Researcher: The target is 7,8-dihydroneopterin aldolase: MLTIHLHKLLFHAHHGLYEEEKLLGNNFEVDISIKHQPITEKITSLEQTTNYAMVYKLVKQRMQQPTLLLETLAQEICEMILYNFMHAEEVSITIKKLNPPINNFHGSVGITFDLKRSSINPL

The starting minibinder is: GVHVSKAEIKALTKLFKQLVKLQEAHRESGDDSPAAHEAAAREGIRIARENGLFPLVARVMGISEKELKALSLMEIVNRLHRALFRLLRAQQ

This is the structural model for those sequences.
């Protein structure tokens, strides 16, 4: 079982419900895990695996498009990954808003979304 | 008492966006050394001073100018973000 990880991806983006968030943006931290199809042969080419540089490009492009709910953003990123990388069987994404505009709050807020290929186009 | 004009809020917002661009450039460099972090913080302070906003930034954060000089770029960006969010909400 191959799992590909993208850890601590940092973005400044304008996701959120508040108009002030749309104006100022916020810092987000993204973690992604992609579980690959079972592999029985020695891995020697990019066609046998998932190109994490291309995954990063897709995630970066989507993070630049303002979205009202992080849940929607996370769901769409997981769908994009499964659609574009046919060897991926499962995707897990965690998106954290690092400086949430909550009075007297120290910390971050975030969500995790998990998606299996079987759940998007069942037979 | 101390209050911040609409013109000052606009100037601080412009400065904030400049500091975010600096923070993004620092991240894209991949240099996570203490020297790189110190250089980024110094550049943030320099930009604030060149815009004539350094005393105002310290005031809206509720800290001294000496304390502001000691902050990392990330701390400056985060605190200015919170201050601006509060100021923009108060205008509504």
């Amino acid at each position: 079982m191959l799992t590909i990880h993208l850890h601590k991806l940092l973005f400044h983006a304008h996701h959120g419900l508040y108009e002030e968030e749309k104006l100022l943006g916020n810092n987000f931290e993204v973690d992604i895990s992609i579980k690959h199809q079972p592999i029985t042969e020695k891995i020697t080419s990019l066609e046998q695996t998932t190109n994490y540089a291309m995954v990063y490009k897709l995630v970066k492009q989507r993070m630049q498009q303002p979205t009202l709910l992080l849940e929607t953003l996370a769901q769409e990123i997981c769908e994009m990954i499964l659609y574009n990388f046919m060897h991926a069987e499962e995707v897990s994404i965690t998106i954290k808003k690092l400086n949430p505009p909550i009075n007297n709050f120290h910390g971050s807020v975030g969500i995790t979304f998990d998606l299996k290929r079987s759940s998007i186009n069942p037979l | 008492g101390v209050h911040v004009s609409k013109a000052e809020i606009k100037a601080l917002t412009k400065l904030f966006k400049q500091l975010v661009k600096l923070q993004e450039a620092h991240r894209e460099s991949g240099d996570d050394s203490p020297a790189a972090h110190e250089a980024a913080a110094r550049e943030g302070i320099r930009i604030a001073r060149e815009n004539g906003l350094f005393p105002l930034v310290a005031r809206v954060m509720g800290i001294s100018e000496k304390e502001l000089k000691a902050l990392s770029l990330m701390e400056i960006v985060n605190r200015l973000h919170r201050a601006l969010f509060r100021l923009l909400r108060a205008q509504q």

Modeller: All structures and binding outcomes here are computed predictions, not measurements.

Researcher: Is mutating the binder's Arg27 to Trp enhancing, neutral or detrimental for affinity?

Modeller: Strongly enhancing, in the prediction. In helix 1, arginine rests against the target's Leu10 and hydrogen bonds to its Asn27. Tryptophan gives up that bond but packs against both residues and the target's Phe11. Its broad ring probably suits this partly hydrophobic strand surface better than a flexible, charged side chain. This variant becomes the reference.

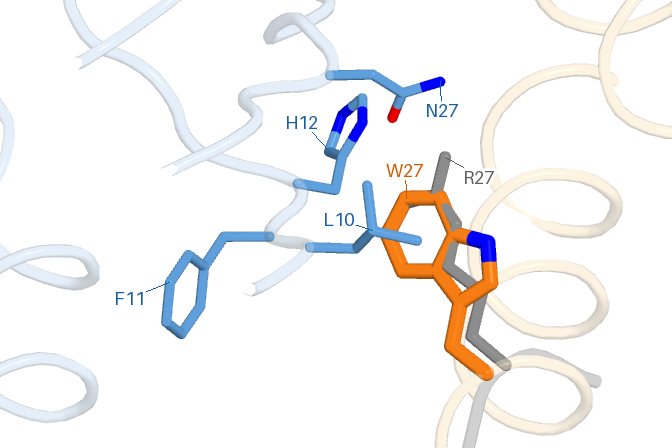
Arg27 to Trp, with the old side chain gray, the new one orange, and target Leu10, Phe11, His12 and Asn27 blue. Here and below, any dashes link polar atoms that lie close in one sampled model; a bond that most other predictions lack is treated as absent in the text.

Researcher: Does adding Phe16 to Tyr weaken or strengthen the association?

Modeller: It is predicted to strengthen it. This helix 1 ring keeps its contact with target Leu24 and loses one with target His12, while gaining a hydrogen bond to the Leu24 backbone. The added hydroxyl plausibly anchors the ring. The reference now carries both Trp27 and Tyr16.

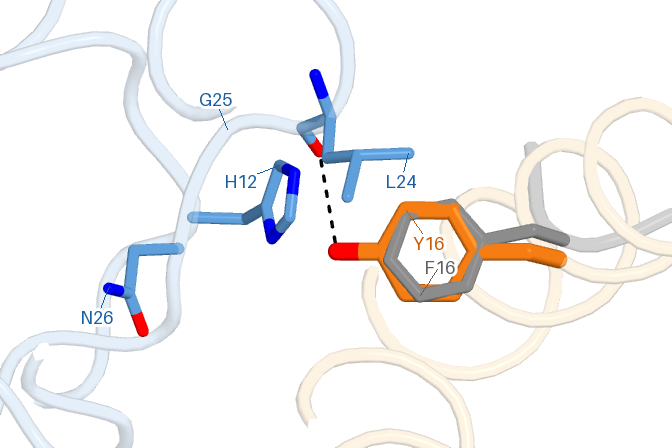
Phe16 to Tyr, beside target His12, Leu24, Gly25 and Asn26.

Researcher: What happens to affinity with Leu84 to Met, in helix 5?

Modeller: Predicted affinity falls. Either side chain touches target Leu24, so the local contacts don't explain it. Elsewhere, binder Met74 loses contact with target Leu10.

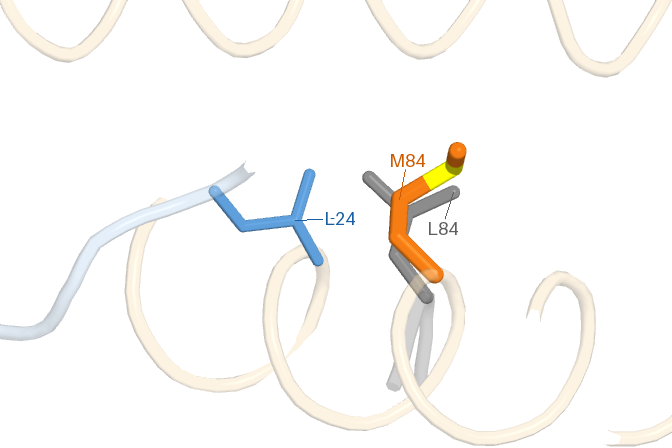
Leu84 to Met, beside target Leu24.

Researcher: Is Arg82 to Met an improvement over the reference?

Modeller: No, it's a predicted step backward. From helix 5, arginine hydrogen bonds to the target's Asn99 and the backbone of its Leu98, Phe105 and Gly107. Methionine keeps only the packing against Asn99, offering this loop neither those bonds nor a positive charge.

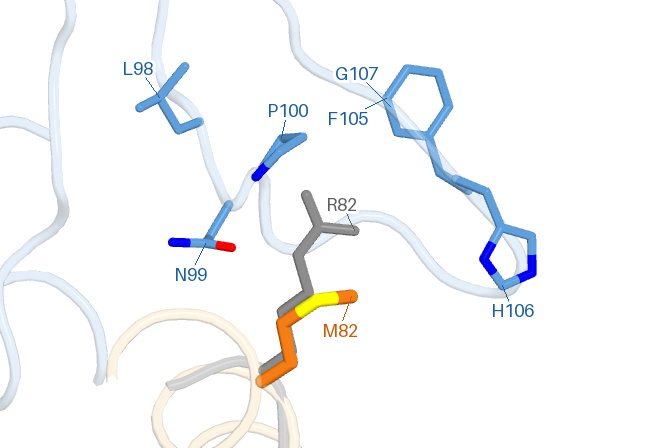
Arg82 to Met, near target Leu98, Asn99, Phe105 and Gly107.

Researcher: How would you classify the effect of Phe85 to Tyr?

Modeller: Detrimental to modelled affinity. The phenylalanine, in helix 5, sits against target Tyr18, Glu20 and Pro101. Tyrosine loses the Tyr18 contact, perhaps because accommodating its hydroxyl shifts the ring.

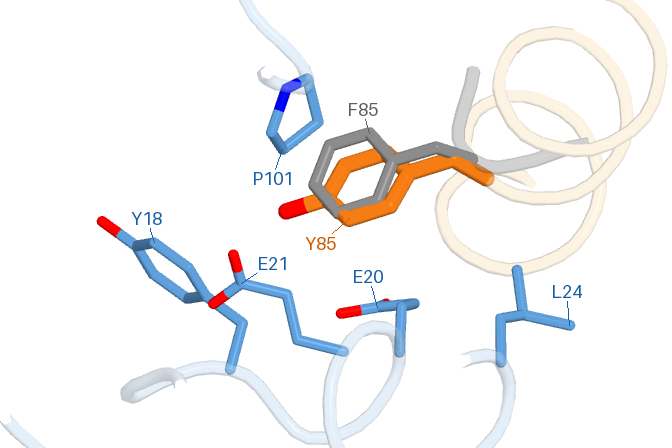
Phe85 to Tyr, among target Tyr18, Glu20 and Pro101.

Researcher: Does His37 to Lys weaken or strengthen binding?

Modeller: It weakens predicted binding. Neither residue makes steady contact with the target from this helix 2 position. Contacts shift elsewhere, including the loss of binder Met74 against target Leu10, but the cause is unclear.

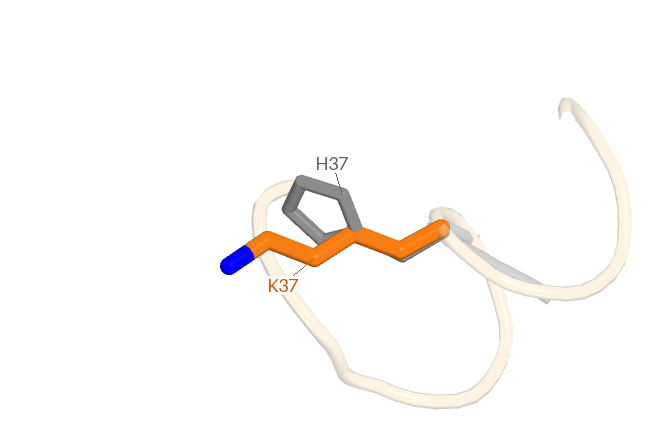
His37 to Lys, with no target residue close enough to draw.

Researcher: What does Trp27 to Tyr do to affinity?

Modeller: Computed affinity falls sharply. In the reference, tryptophan spans target Leu10, Phe11 and His12, whereas tyrosine reaches only Leu10. A single ring seems too small to cover this stretch of strand.

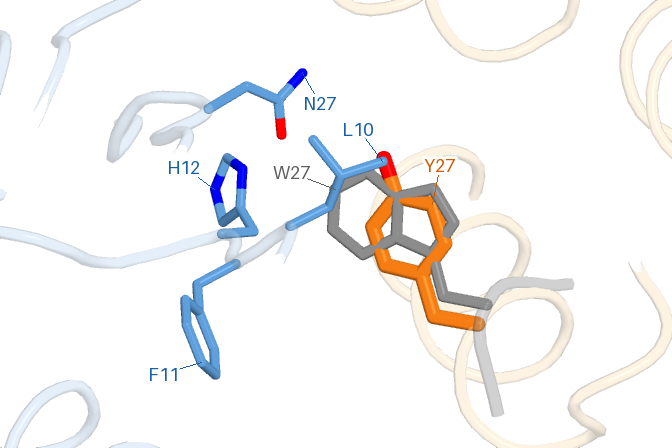
Trp27 to Tyr, beside target Leu10, Phe11 and His12.

Researcher: Does Phe85 to Trp improve on the reference?

Modeller: No, it is expected to bind less well. Tryptophan keeps the contacts with target Tyr18, Glu20 and Pro101 and adds Glu21. However, binder His81 stops packing against target Asn26 and Asn99, so the extra bulk may unsettle its neighbours.

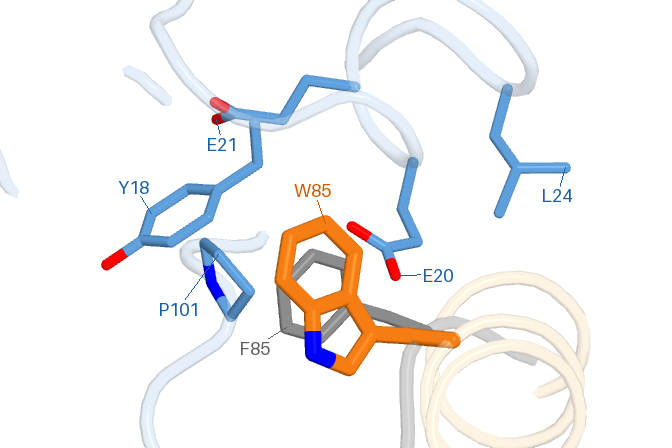
Phe85 to Trp, among target Tyr18, Glu20, Glu21 and Pro101.

Researcher: Is Arg82 to Lys enhancing, neutral or detrimental?

Modeller: About neutral, as modelled. Like methionine, lysine packs against target Asn99 and loses arginine's hydrogen bonds. Since only methionine does worse, positive charge may matter more here than those bonds. The reference keeps Arg82.

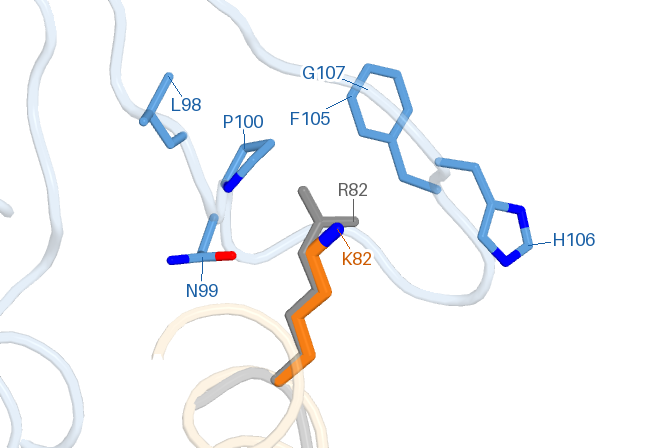
Arg82 to Lys, near target Leu98, Asn99, Phe105 and Gly107.

Researcher: Is the association weaker or stronger with Glu28 to Leu?

Modeller: Weaker, by prediction. The glutamate, in helix 1, forms a salt bridge with target Lys60. Leucine cannot pair with that charge and finds no lasting contact instead, which likely accounts for the decline.

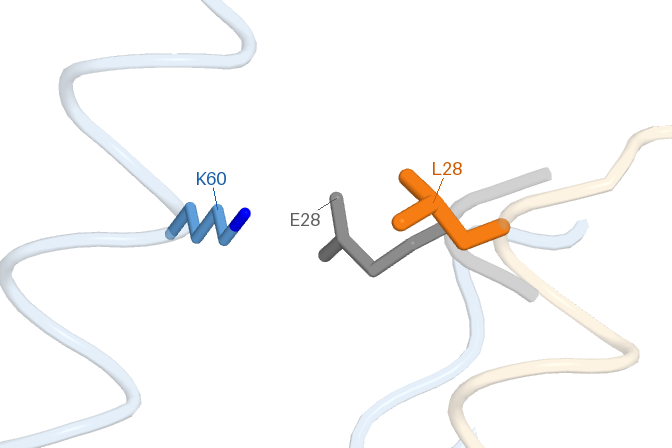
Glu28 to Leu, near target Lys60.

Researcher: What happens when Phe85 to Met is introduced?

Modeller: Predicted affinity drops. Methionine touches target Glu20, Leu24 and Pro101 but misses Tyr18, and binder Arg89 loses its salt bridge with target Glu20. A flexible chain may support this patch less well than a flat ring.

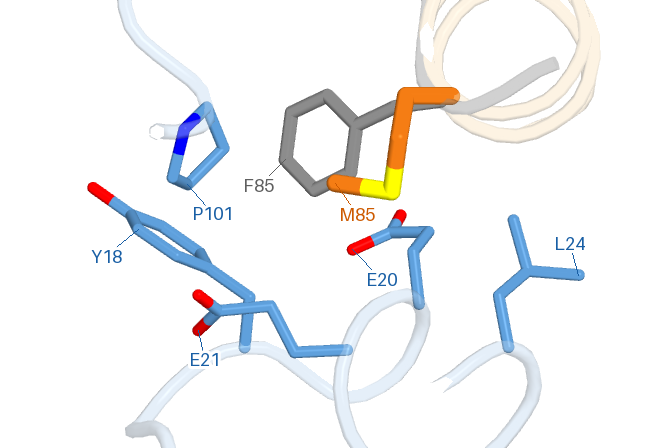
Phe85 to Met, among target Tyr18, Glu20, Leu24 and Pro101.

Researcher: Is the Leu88 to Tyr variant an improvement?

Modeller: No, modelled binding is worse. Late in helix 5, leucine lies against target Glu20 and Leu24. Tyrosine keeps Leu24 but trades Glu20 for the target's Leu23, suggesting that the larger side chain cannot settle in the same place.

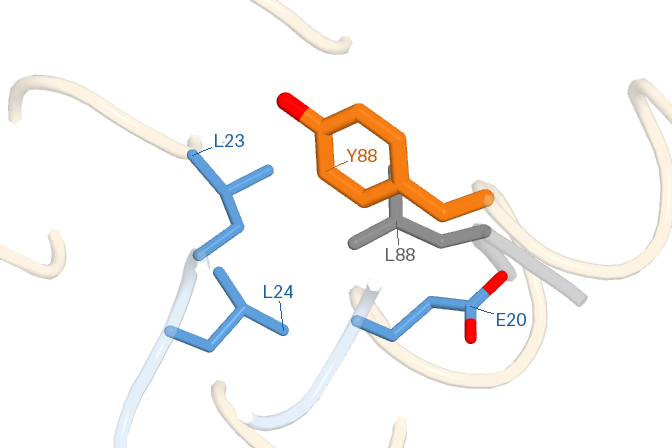
Leu88 to Tyr, beside target Glu20, Leu23 and Leu24.

Researcher: How would you class the mutation Trp27 to Phe?

Modeller: Highly detrimental to predicted affinity. Phenylalanine retains target Leu10 and Phe11 but loses His12. Being aromatic and hydrophobic is apparently not enough without the reach of tryptophan's fused rings.

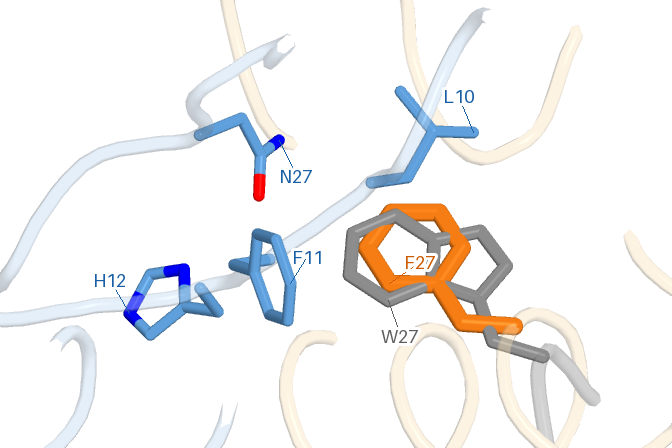
Trp27 to Phe, beside target Leu10, Phe11 and His12.

Researcher: Does Leu88 to Lys weaken or strengthen the association?

Modeller: It weakens the computed association. Lysine forms no salt bridge with the nearby target Glu20. Like tyrosine, it leaves that residue and lies against target Leu23 and Leu24, again suggesting that compact leucine fits better.

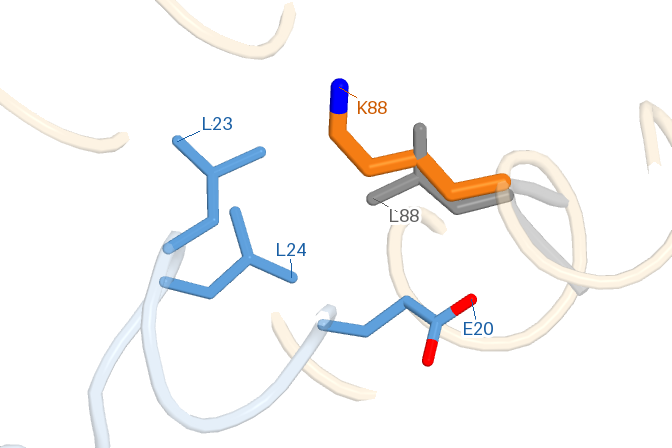
Leu88 to Lys, beside target Glu20, Leu23 and Leu24.

Researcher: How does affinity respond to Trp27 to Gln?

Modeller: It is predicted to fall steeply. Glutamine only grazes target Leu10, and binder Glu24 also loses its contact with target His12. A smaller, polar side chain presumably leaves much of the strand uncovered.

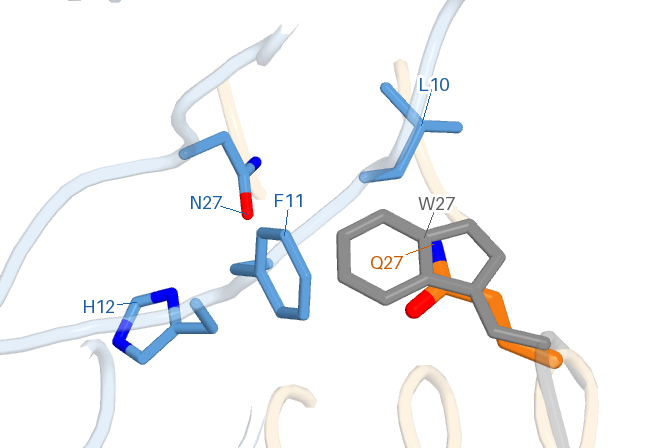
Trp27 to Gln, beside target Leu10, Phe11 and His12.

Researcher: Is Lys17 to Val better than the reference?

Modeller: No, it's a step back in predicted binding. Lysine just brushes target Leu23, and valine has no stable contact, which explains little. Valine's branching near the backbone is generally unfavourable in helices and might strain helix 1.

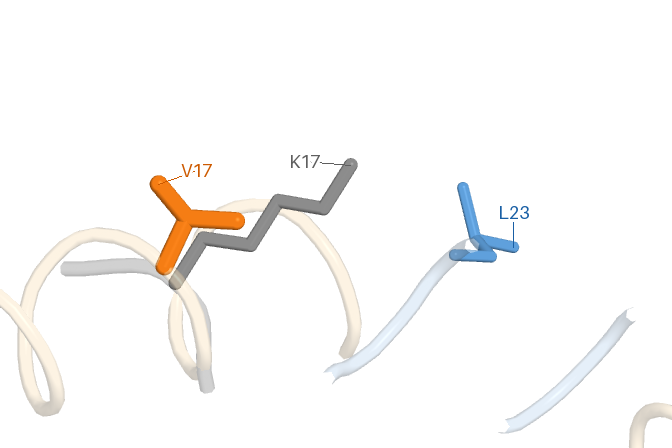
Lys17 to Val, near target Leu23.

Researcher: And Phe85 to Ala: enhancing, neutral or detrimental?

Modeller: Detrimental, according to the prediction. Alanine loses target Tyr18 and Pro101 and scarcely reaches Glu20 and Leu24. Binder Leu88 also loses its Glu20 contact, and binder Arg82 its bonds to the target backbone at Leu98 and Gly107. The ring probably both fills this space and steadies nearby residues.

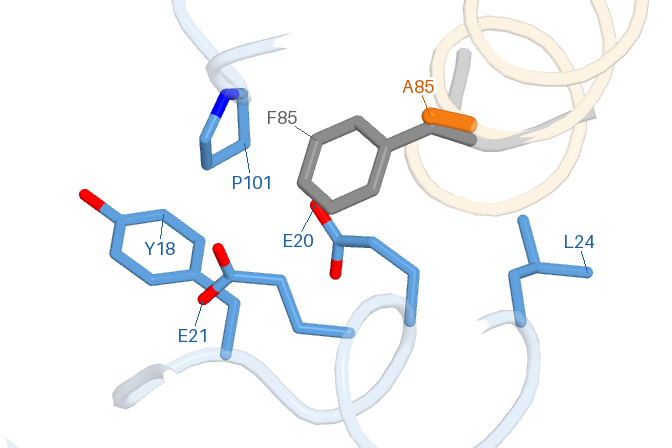
Phe85 to Ala, among target Tyr18, Glu20, Leu24 and Pro101.

Researcher: Which design ranks best overall?

Modeller: The reference carrying Arg27 to Trp and Phe16 to Tyr. It is predicted to bind far better than the start, and its interface is modelled with confidence. Its sequence is: GVHVSKAEIKALTKLYKQLVKLQEAHWESGDDSPAAHEAAAREGIRIARENGLFPLVARVMGISEKELKALSLMEIVNRLHRALFRLLRAQQ

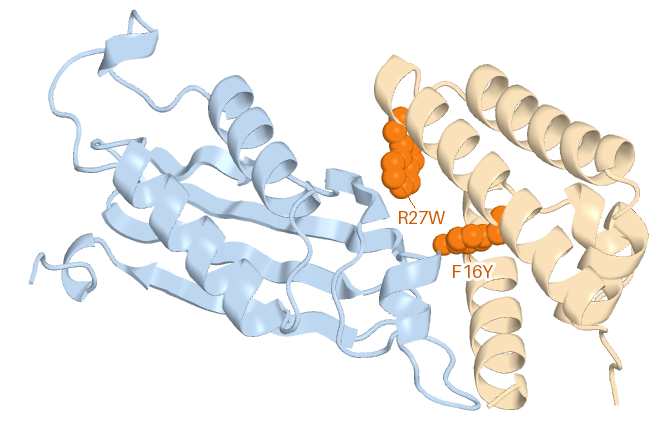
The final complex, with the target pale blue, the binder pale orange, and binder Tyr16 and Trp27 as orange spheres.

Researcher: What does this target want from a binder?

Modeller: The predictions favor an interface carried by helices 1 and 5. On helix 1, the strongest preference is for tryptophan at position 27, covering target Leu10, Phe11 and His12. They also favor tyrosine at 16, bonding to the target's Leu24 backbone, and glutamate at 28, paired with its Lys60.

On helix 5, they favor a positive side chain at 82 beside target Asn99, phenylalanine at 85 against target Tyr18, Glu20 and Pro101, and leucines at 84 and 88 against target Leu24.

They argue most against single rings or polar chains at 27. They also discourage removing the charge at 28 or 82, making 85 larger, smaller or more polar, and putting longer side chains at 84 or 88. Even binder Lys17 and His37, with little or no target contact, are preferred to the replacements tried.